Q: The target is an RWD domain-containing protein from Entamoeba, or possibly one domain of it, and the binder is an 82-residue minibinder.

Target: MSVKKPRFAVLLEDCENGQHGNLTFVSYFLQNEDDTSLSNWNGEFLFKDGSSLSFTVKCPEQYPAEVPEVTFKKVPRCTSKIQFNRNTISPVCQICKDWLNIDYNKRNLDALFTLIHDNLK

Starting design: MPRSAKRRRRLSNYKSFSEIMDEEFEFAFHGHPFSYDLFGDLYEYLDEMGFSEKQKQKIFEIFFEEMKEFEKRIEKLKKKNQ

Computed backbone of the complex, before any changes:
Amino acid sequence: MSVKKPRFAVLLEDCENGQHGNLTFVSYFLQNEDDTSLSNWNGEFLFKDGSSLSFTVKCPEQYPAEVPEVTFKKVPRCTSKIQFNRNTISPVCQICKDWLNIDYNKRNLDALFTLIHDNLK
Amino acid sequence: MPRSAKRRRRLSNYKSFSEIMDEEFEFAFHGHPFSYDLFGDLYEYLDEMGFSEKQKQKIFEIFFEEMKEFEKRIEKLKKKNQ
């Protein structure tokens, strides 16, 4: 039985994943290189037509027990599984519920962005 | 050899820092203390990521405290299951 990984260990994993660029459709990195909380990120989704869509991420104190707050510069076209409150993904939408259903120790930013990407048009 | 001198990695070691952490958590779950190597690996990882020395020190302190809390959680789980 696996014990829940500490929050900061998950954030260090997120730093490594972002640096290595495991996902071809998204790029993300810390907002401030002086930051030690590892909780505030910038990113962009990359579309096949060459356009991009910028966003920010705020990992809450209870991350990964709670879904990160993802805020887009512009609200994208998406399936009904993603709902927005202004420019921020609503934490009660289906994609956030899907992310919270992922095994606790496998919840990370790569998994979240994959779910988001699968629902962008 | 610039590549080997700069990285100082073992030829057979292809593990990422995340993989090293996951293995250490599994060992800790089974009652083994975190290895001294984990902390050296963290420092090397933070250096590769380009964190400043001040950032590395603070990040190391946070990580160390979370590892101690993780060990306390394991101890509580073992006592509760006895």

How does the binder sit?

A: Its helices gather around a target helix and the loop before it. Binder F25, F29 and F70 cover the target's N-terminal stretch, M1 to P6, while binder M21, I59, I62 and F63 surround target F8, A9 and L12. Binder S18 and Y45 meet target E16, and binder D22 forms a salt bridge with target K5. All structures and outcomes here come from computation, and none is measured.

Q: What does Y45->F do, in the binder's second helix?

A: It is expected to help, and the mutant becomes the running best. Tyrosine hydrogen-bonds to the backbone of target L12 and E16 and rests against E16. Phenylalanine gives up those bonds but keeps the packing, suggesting that the ring matters more than its hydroxyl.

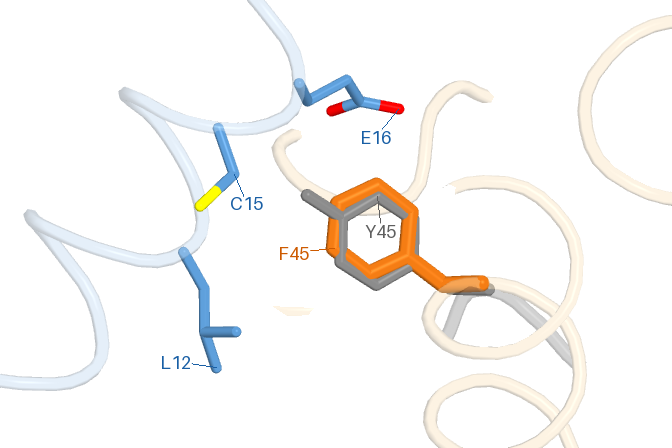
Y45->F beside target L12, C15 and E16, with the old side chain gray, the new one orange and the target's residues blue. Dashes in these pictures mark polar contacts in a single prediction; the text counts only contacts that most of the models share.

Q: And Q55->K with E66->I, both in the third helix?

A: This mutant is a far poorer predicted binder, with no reliable placement on the target. Binder Q55 normally hydrogen-bonds to the backbone of target E33 and D35, and binder E66 to that of target F8. Isoleucine cannot make such a side-chain bond, but either mutation could be responsible.

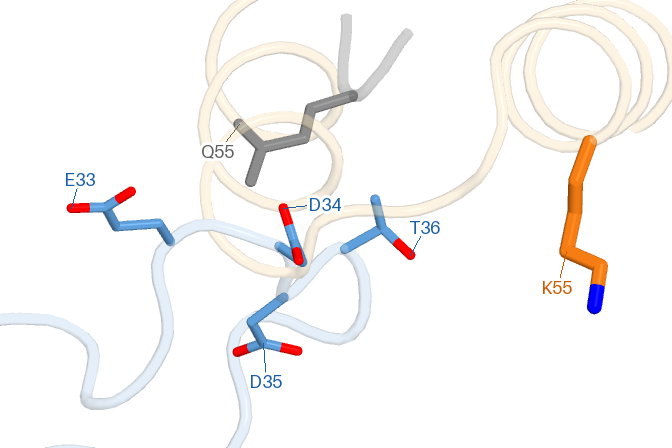
Q55->K, laid onto the earlier design's pose, with target E33, D34, D35 and T36.

Q: What about E66->R alone?

A: It is computed to be strongly unfavorable. Glutamate lies against target P6 and F8 and bonds to the F8 backbone, whereas arginine only grazes them. Exposed backbone NH groups at the start of a helix probably call for an acceptor, and arginine is a donor.

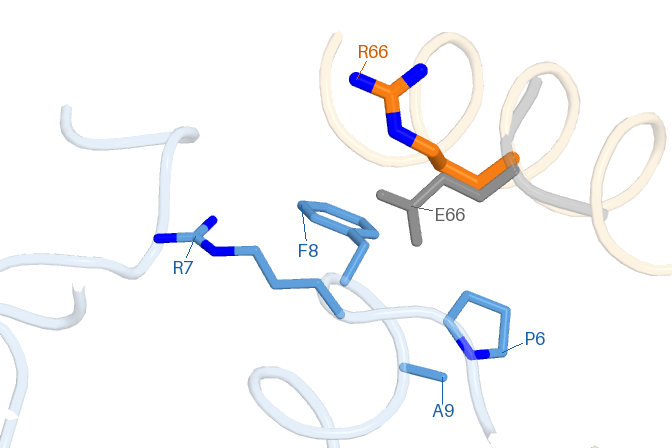
E66->R with target P6, R7, F8 and A9.

Q: Suppose F45->A comes with E66->D.

A: The pair is expected to hurt badly. Aspartate keeps glutamate's contacts, but alanine loses hold of target E16. Binder M21 also leaves target L12, and the salt bridge to target K5 breaks. The missing ring is a plausible cause, though neither mutation is isolated.

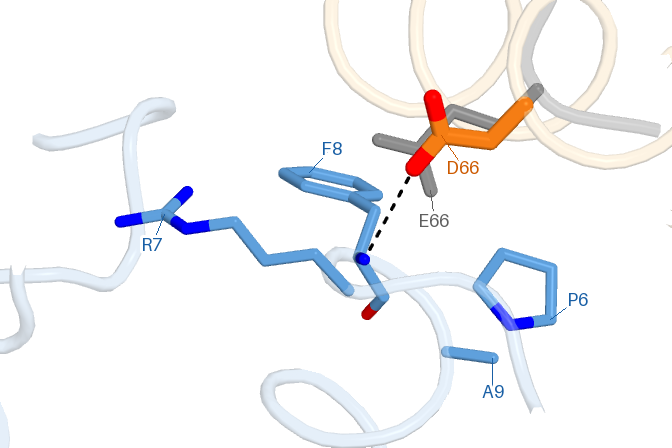
E66->D with target P6, R7, F8 and A9.

Q: How does S18->Y, in the first helix, fare with K58->N in the third?

A: By the model, the mutant is much less likely to bind, and its position is uncertain. The small serine fits against target E13 and hydrogen-bonds to target E16, while the lysine rests on target T36. Tyrosine may be too bulky here, but the asparagine could contribute too.

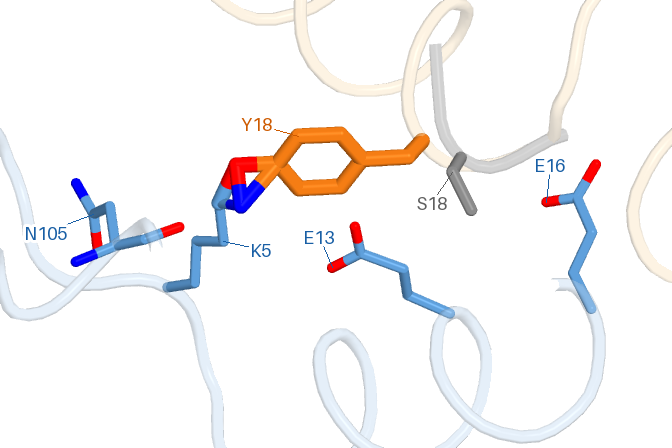
S18->Y with target K5, E13, E16 and N105.

Q: What of S16->E, in a binder loop, with M49->T in the second helix?

A: Together they are computed to be unfavorable. The serine only brushes target E16; the new glutamate hydrogen-bonds to target H20 but brings its negative charge close to that E16. Threonine barely reaches target Q19, where methionine covers both C15 and Q19. Repulsion, lost packing or both may be at work.

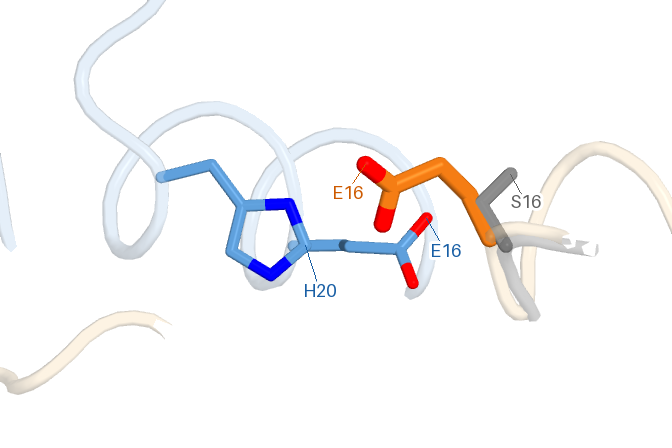
Binder S16->E with target E16 and H20.

Q: And F25->Y in the first helix, plus R73->Q in the third?

A: That makes a poorer predicted binder. Glutamine preserves arginine's hydrogen bond to the backbone of target K4. Tyrosine keeps target P6 and reaches M1 and K5 but leaves A9, and binder M21 slips off target A9 and L12. This loosening may matter, though the two mutations cannot be separated.

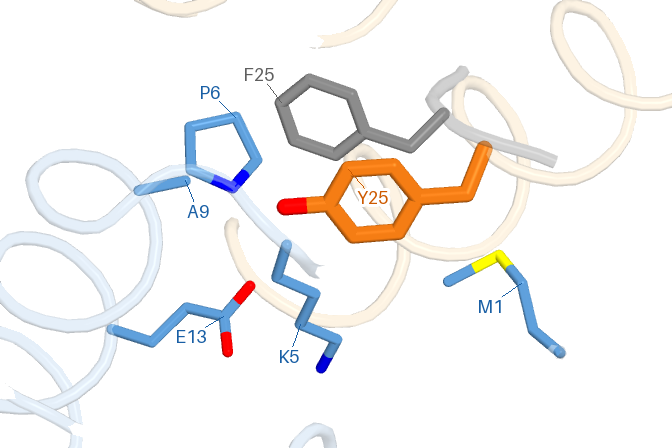
F25->Y with target M1, K5, P6, A9 and E13.

Q: What happens with I62->R, in the third helix?

A: Predicted binding is about the same, so it is not kept. Arginine lies on target F8 as isoleucine does, presumably using the hydrocarbon part of its side chain. Binder E66 loses its bond to the F8 backbone, apparently at little net cost.

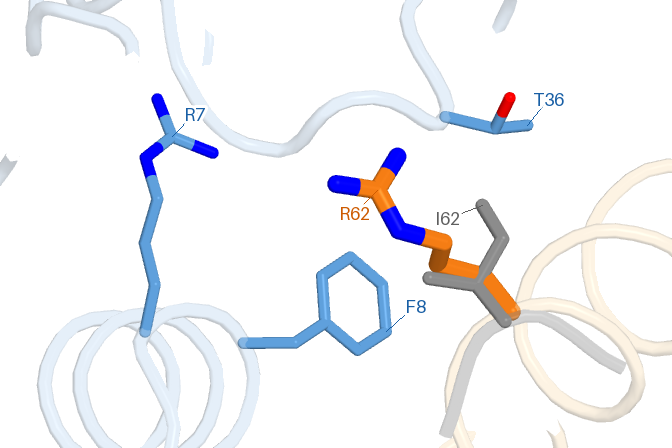
I62->R with target R7, F8 and T36.

Q: And F45->R?

A: The model makes binding far less likely. Arginine trades the ring's packing on target E16 for a salt bridge with it, while binder S18 loses a hydrogen bond to that residue and binder M21 loses target A9 and L12. A charge pair seems a poor substitute for a nonpolar ring here.

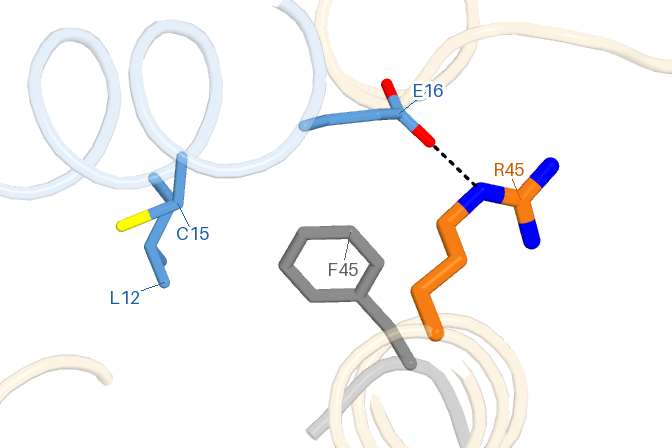
F45->R with target L12, C15 and E16.

Q: How about I59->Y, in the third helix?

A: It is expected to hurt greatly, and no dependable pose emerges. Isoleucine nestles against target F8 and T36, where a large, rigid ring with a polar tip may not fit.

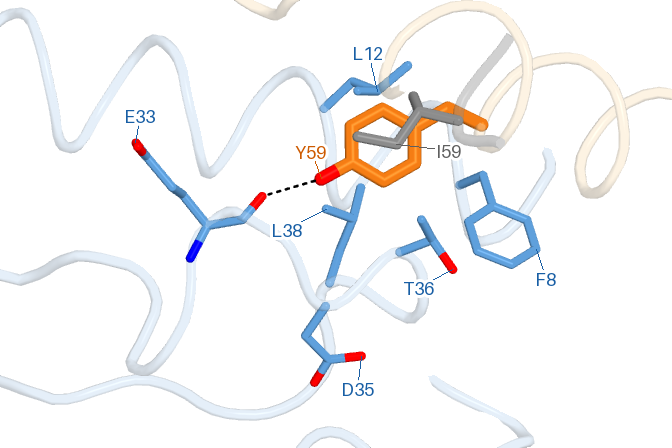
I59->Y with target F8, L12, T36, L38 and nearby loop residues.

Q: And I59->M with M67->L, in the same helix?

A: This is a better predicted binder, and both mutations join Y45->F in the running best. Methionine keeps target F8 and T36 and extends to L38, which binder F51 relinquishes. Binder E66 gains a bond to the backbone of target R7. Position 67 has no lasting target contact just before or after the change. The flexible methionine may fill its site better, but the credit belongs to the pair.

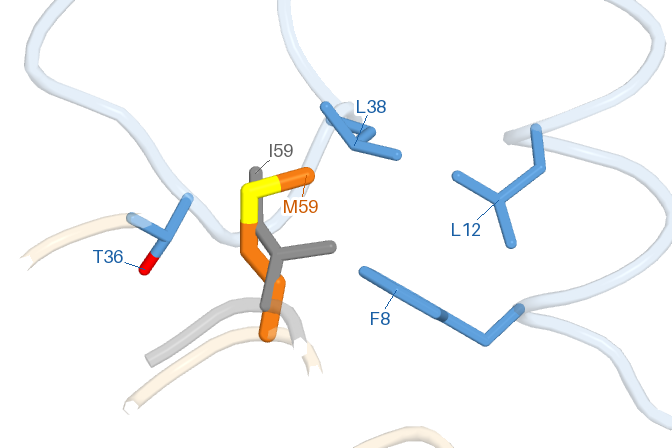
I59->M with target F8, L12, T36 and L38.

Q: What does F25->L do?

A: It is computed to be roughly neutral and is left out. Leucine retains target M1, K5 and P6, losing only A9, so a nonpolar side chain seems sufficient without a ring.

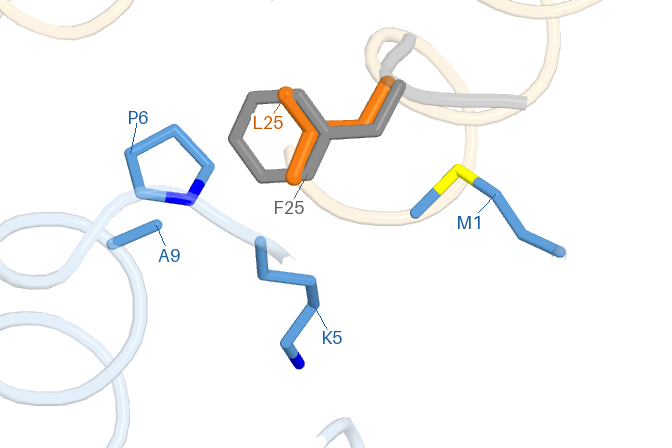
F25->L with target M1, K5, P6 and A9.

Q: What about L42->Y, in the second helix?

A: The mutant is less likely to bind, by the model. Both side chains touch target L12, but with tyrosine, binder F17 loses L12, binder F45 loses target C15 and binder M59 loses target F8. The extra bulk may displace its neighbors.

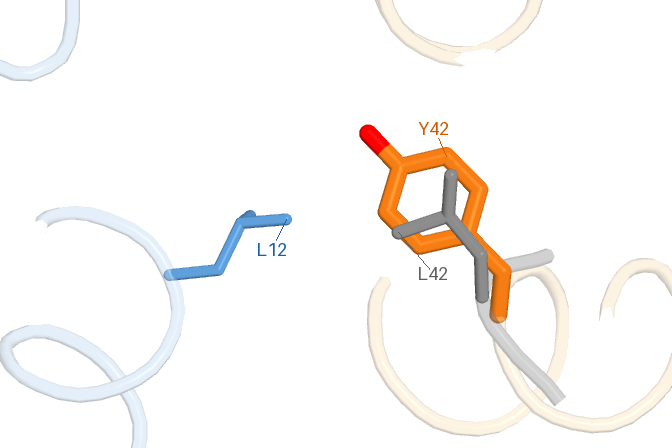
L42->Y with target L12.

Q: And F25->K?

A: This one is a much poorer predicted binder, which the model cannot place with confidence. Lysine puts a positive charge where phenylalanine covers target M1, K5, P6 and A9. Since leucine is tolerated, the charge, close to target K5, is a likelier problem than the missing ring.

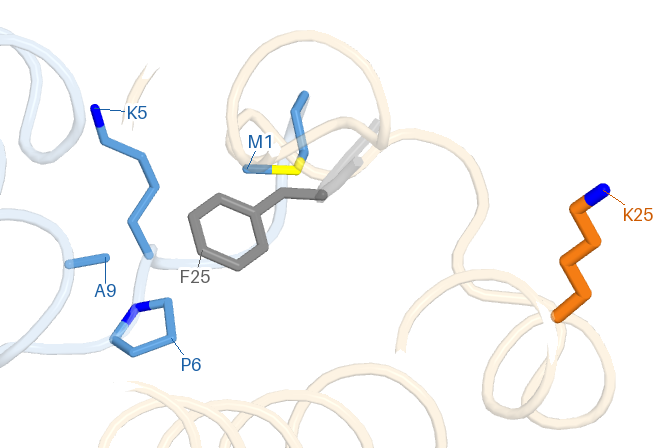
F25->K, laid onto the earlier design's pose, with target M1, K5, P6 and A9.

Q: How does E66->Q fare?

A: It is expected to make little difference, and glutamate stays. Glutamine packs less widely, on target F8 but no longer P6 or R7, yet keeps the bonds to the R7 and F8 backbone. Accepting hydrogen bonds appears to matter more than carrying a negative charge.

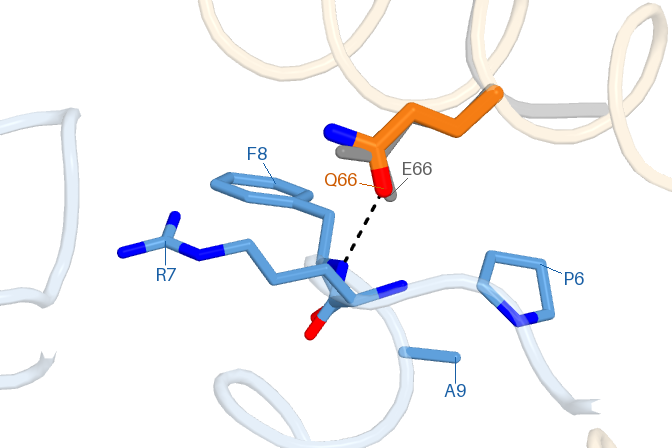
E66->Q with target P6, R7, F8 and A9.

Q: What of S12->R, in a binder loop?

A: The predicted binding hardly moves, and the mutation is not adopted. Neither serine nor arginine makes a lasting contact with the target, which probably explains it.

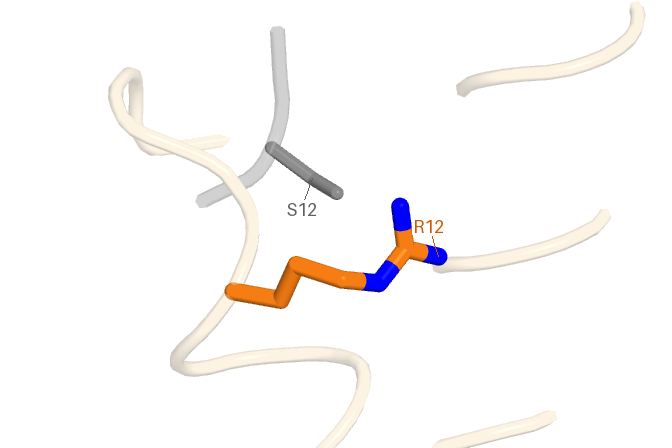
Binder S12->R, with the old binder laid onto the new pose and no target residue near enough to draw.

Q: And M49->F?

A: The mutant is about equally likely to bind, by the model, so methionine remains. Phenylalanine keeps methionine's contact with target Q19 and adds C15, but more contact brings no clear gain.

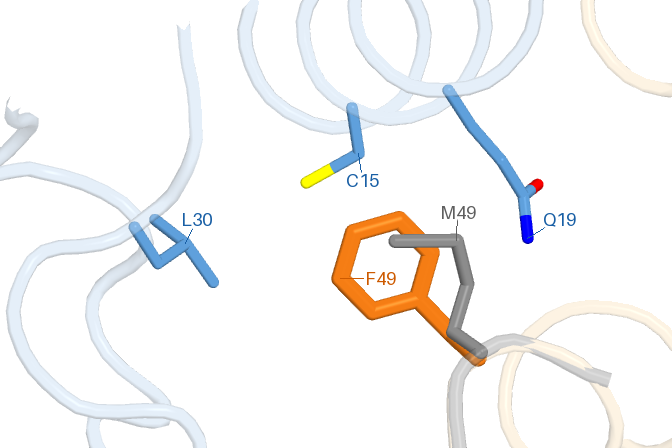
M49->F with target C15, Q19 and L30.

Q: What does F70->R do, in the third helix?

A: It is computed to be highly unfavorable. Phenylalanine spans target M1, V3, K4, K5 and P6. Arginine adds a hydrogen bond to the K4 backbone but abandons M1 and V3, while binder F25 loses target M1 and A9. Lost nonpolar cover and a positive charge beside target lysines are both plausible causes.

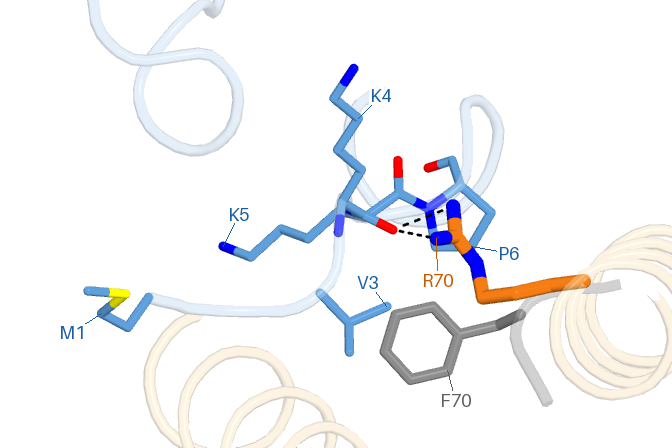
F70->R with target M1, V3, K4, K5 and P6.

Q: Which design is best overall?

A: The one carrying Y45->F, I59->M and M67->L. It is a far better predicted binder than the start, and its interface is modelled with confidence.

Final design: MPRSAKRRRRLSNYKSFSEIMDEEFEFAFHGHPFSYDLFGDLYEFLDEMGFSEKQKQKMFEIFFEELKEFEKRIEKLKKKNQ

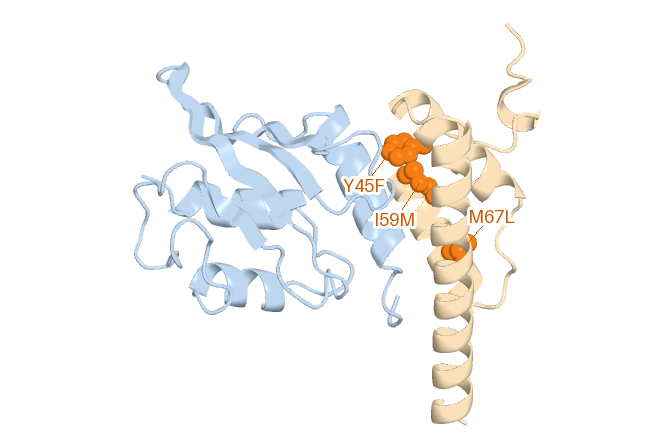
The final complex, with the target pale blue, the binder pale orange and the side chains that differ from the start as orange spheres.

Q: What does this target want from a binder?

A: The predictions favor well-fitted nonpolar packing, supported by hydrogen bonds. Over the target's N-terminal stretch, they favor phenylalanine at binder position 70 and phenylalanine or leucine at 25. Around target F8, L12 and the end of that helix, they favor phenylalanine at binder 45, leucine at 42 and methionine at 59, the last tested only alongside leucine at 67. Binder M21 and F63 also line this patch but are never varied.

At binder 66, the predictions favor glutamate or glutamine, which accept hydrogen bonds from the backbone of target R7 and F8. Binder S18, D22, Q55 and R73 supply further polar contacts, though their separate worth is untested. Binder positions 12, 49 and 62 tolerate some change. The things to avoid, by the model, are positive charges at binder 25, 45, 66 and 70, even where they add a salt bridge or hydrogen bond, and bulky tyrosines at 42 and 59.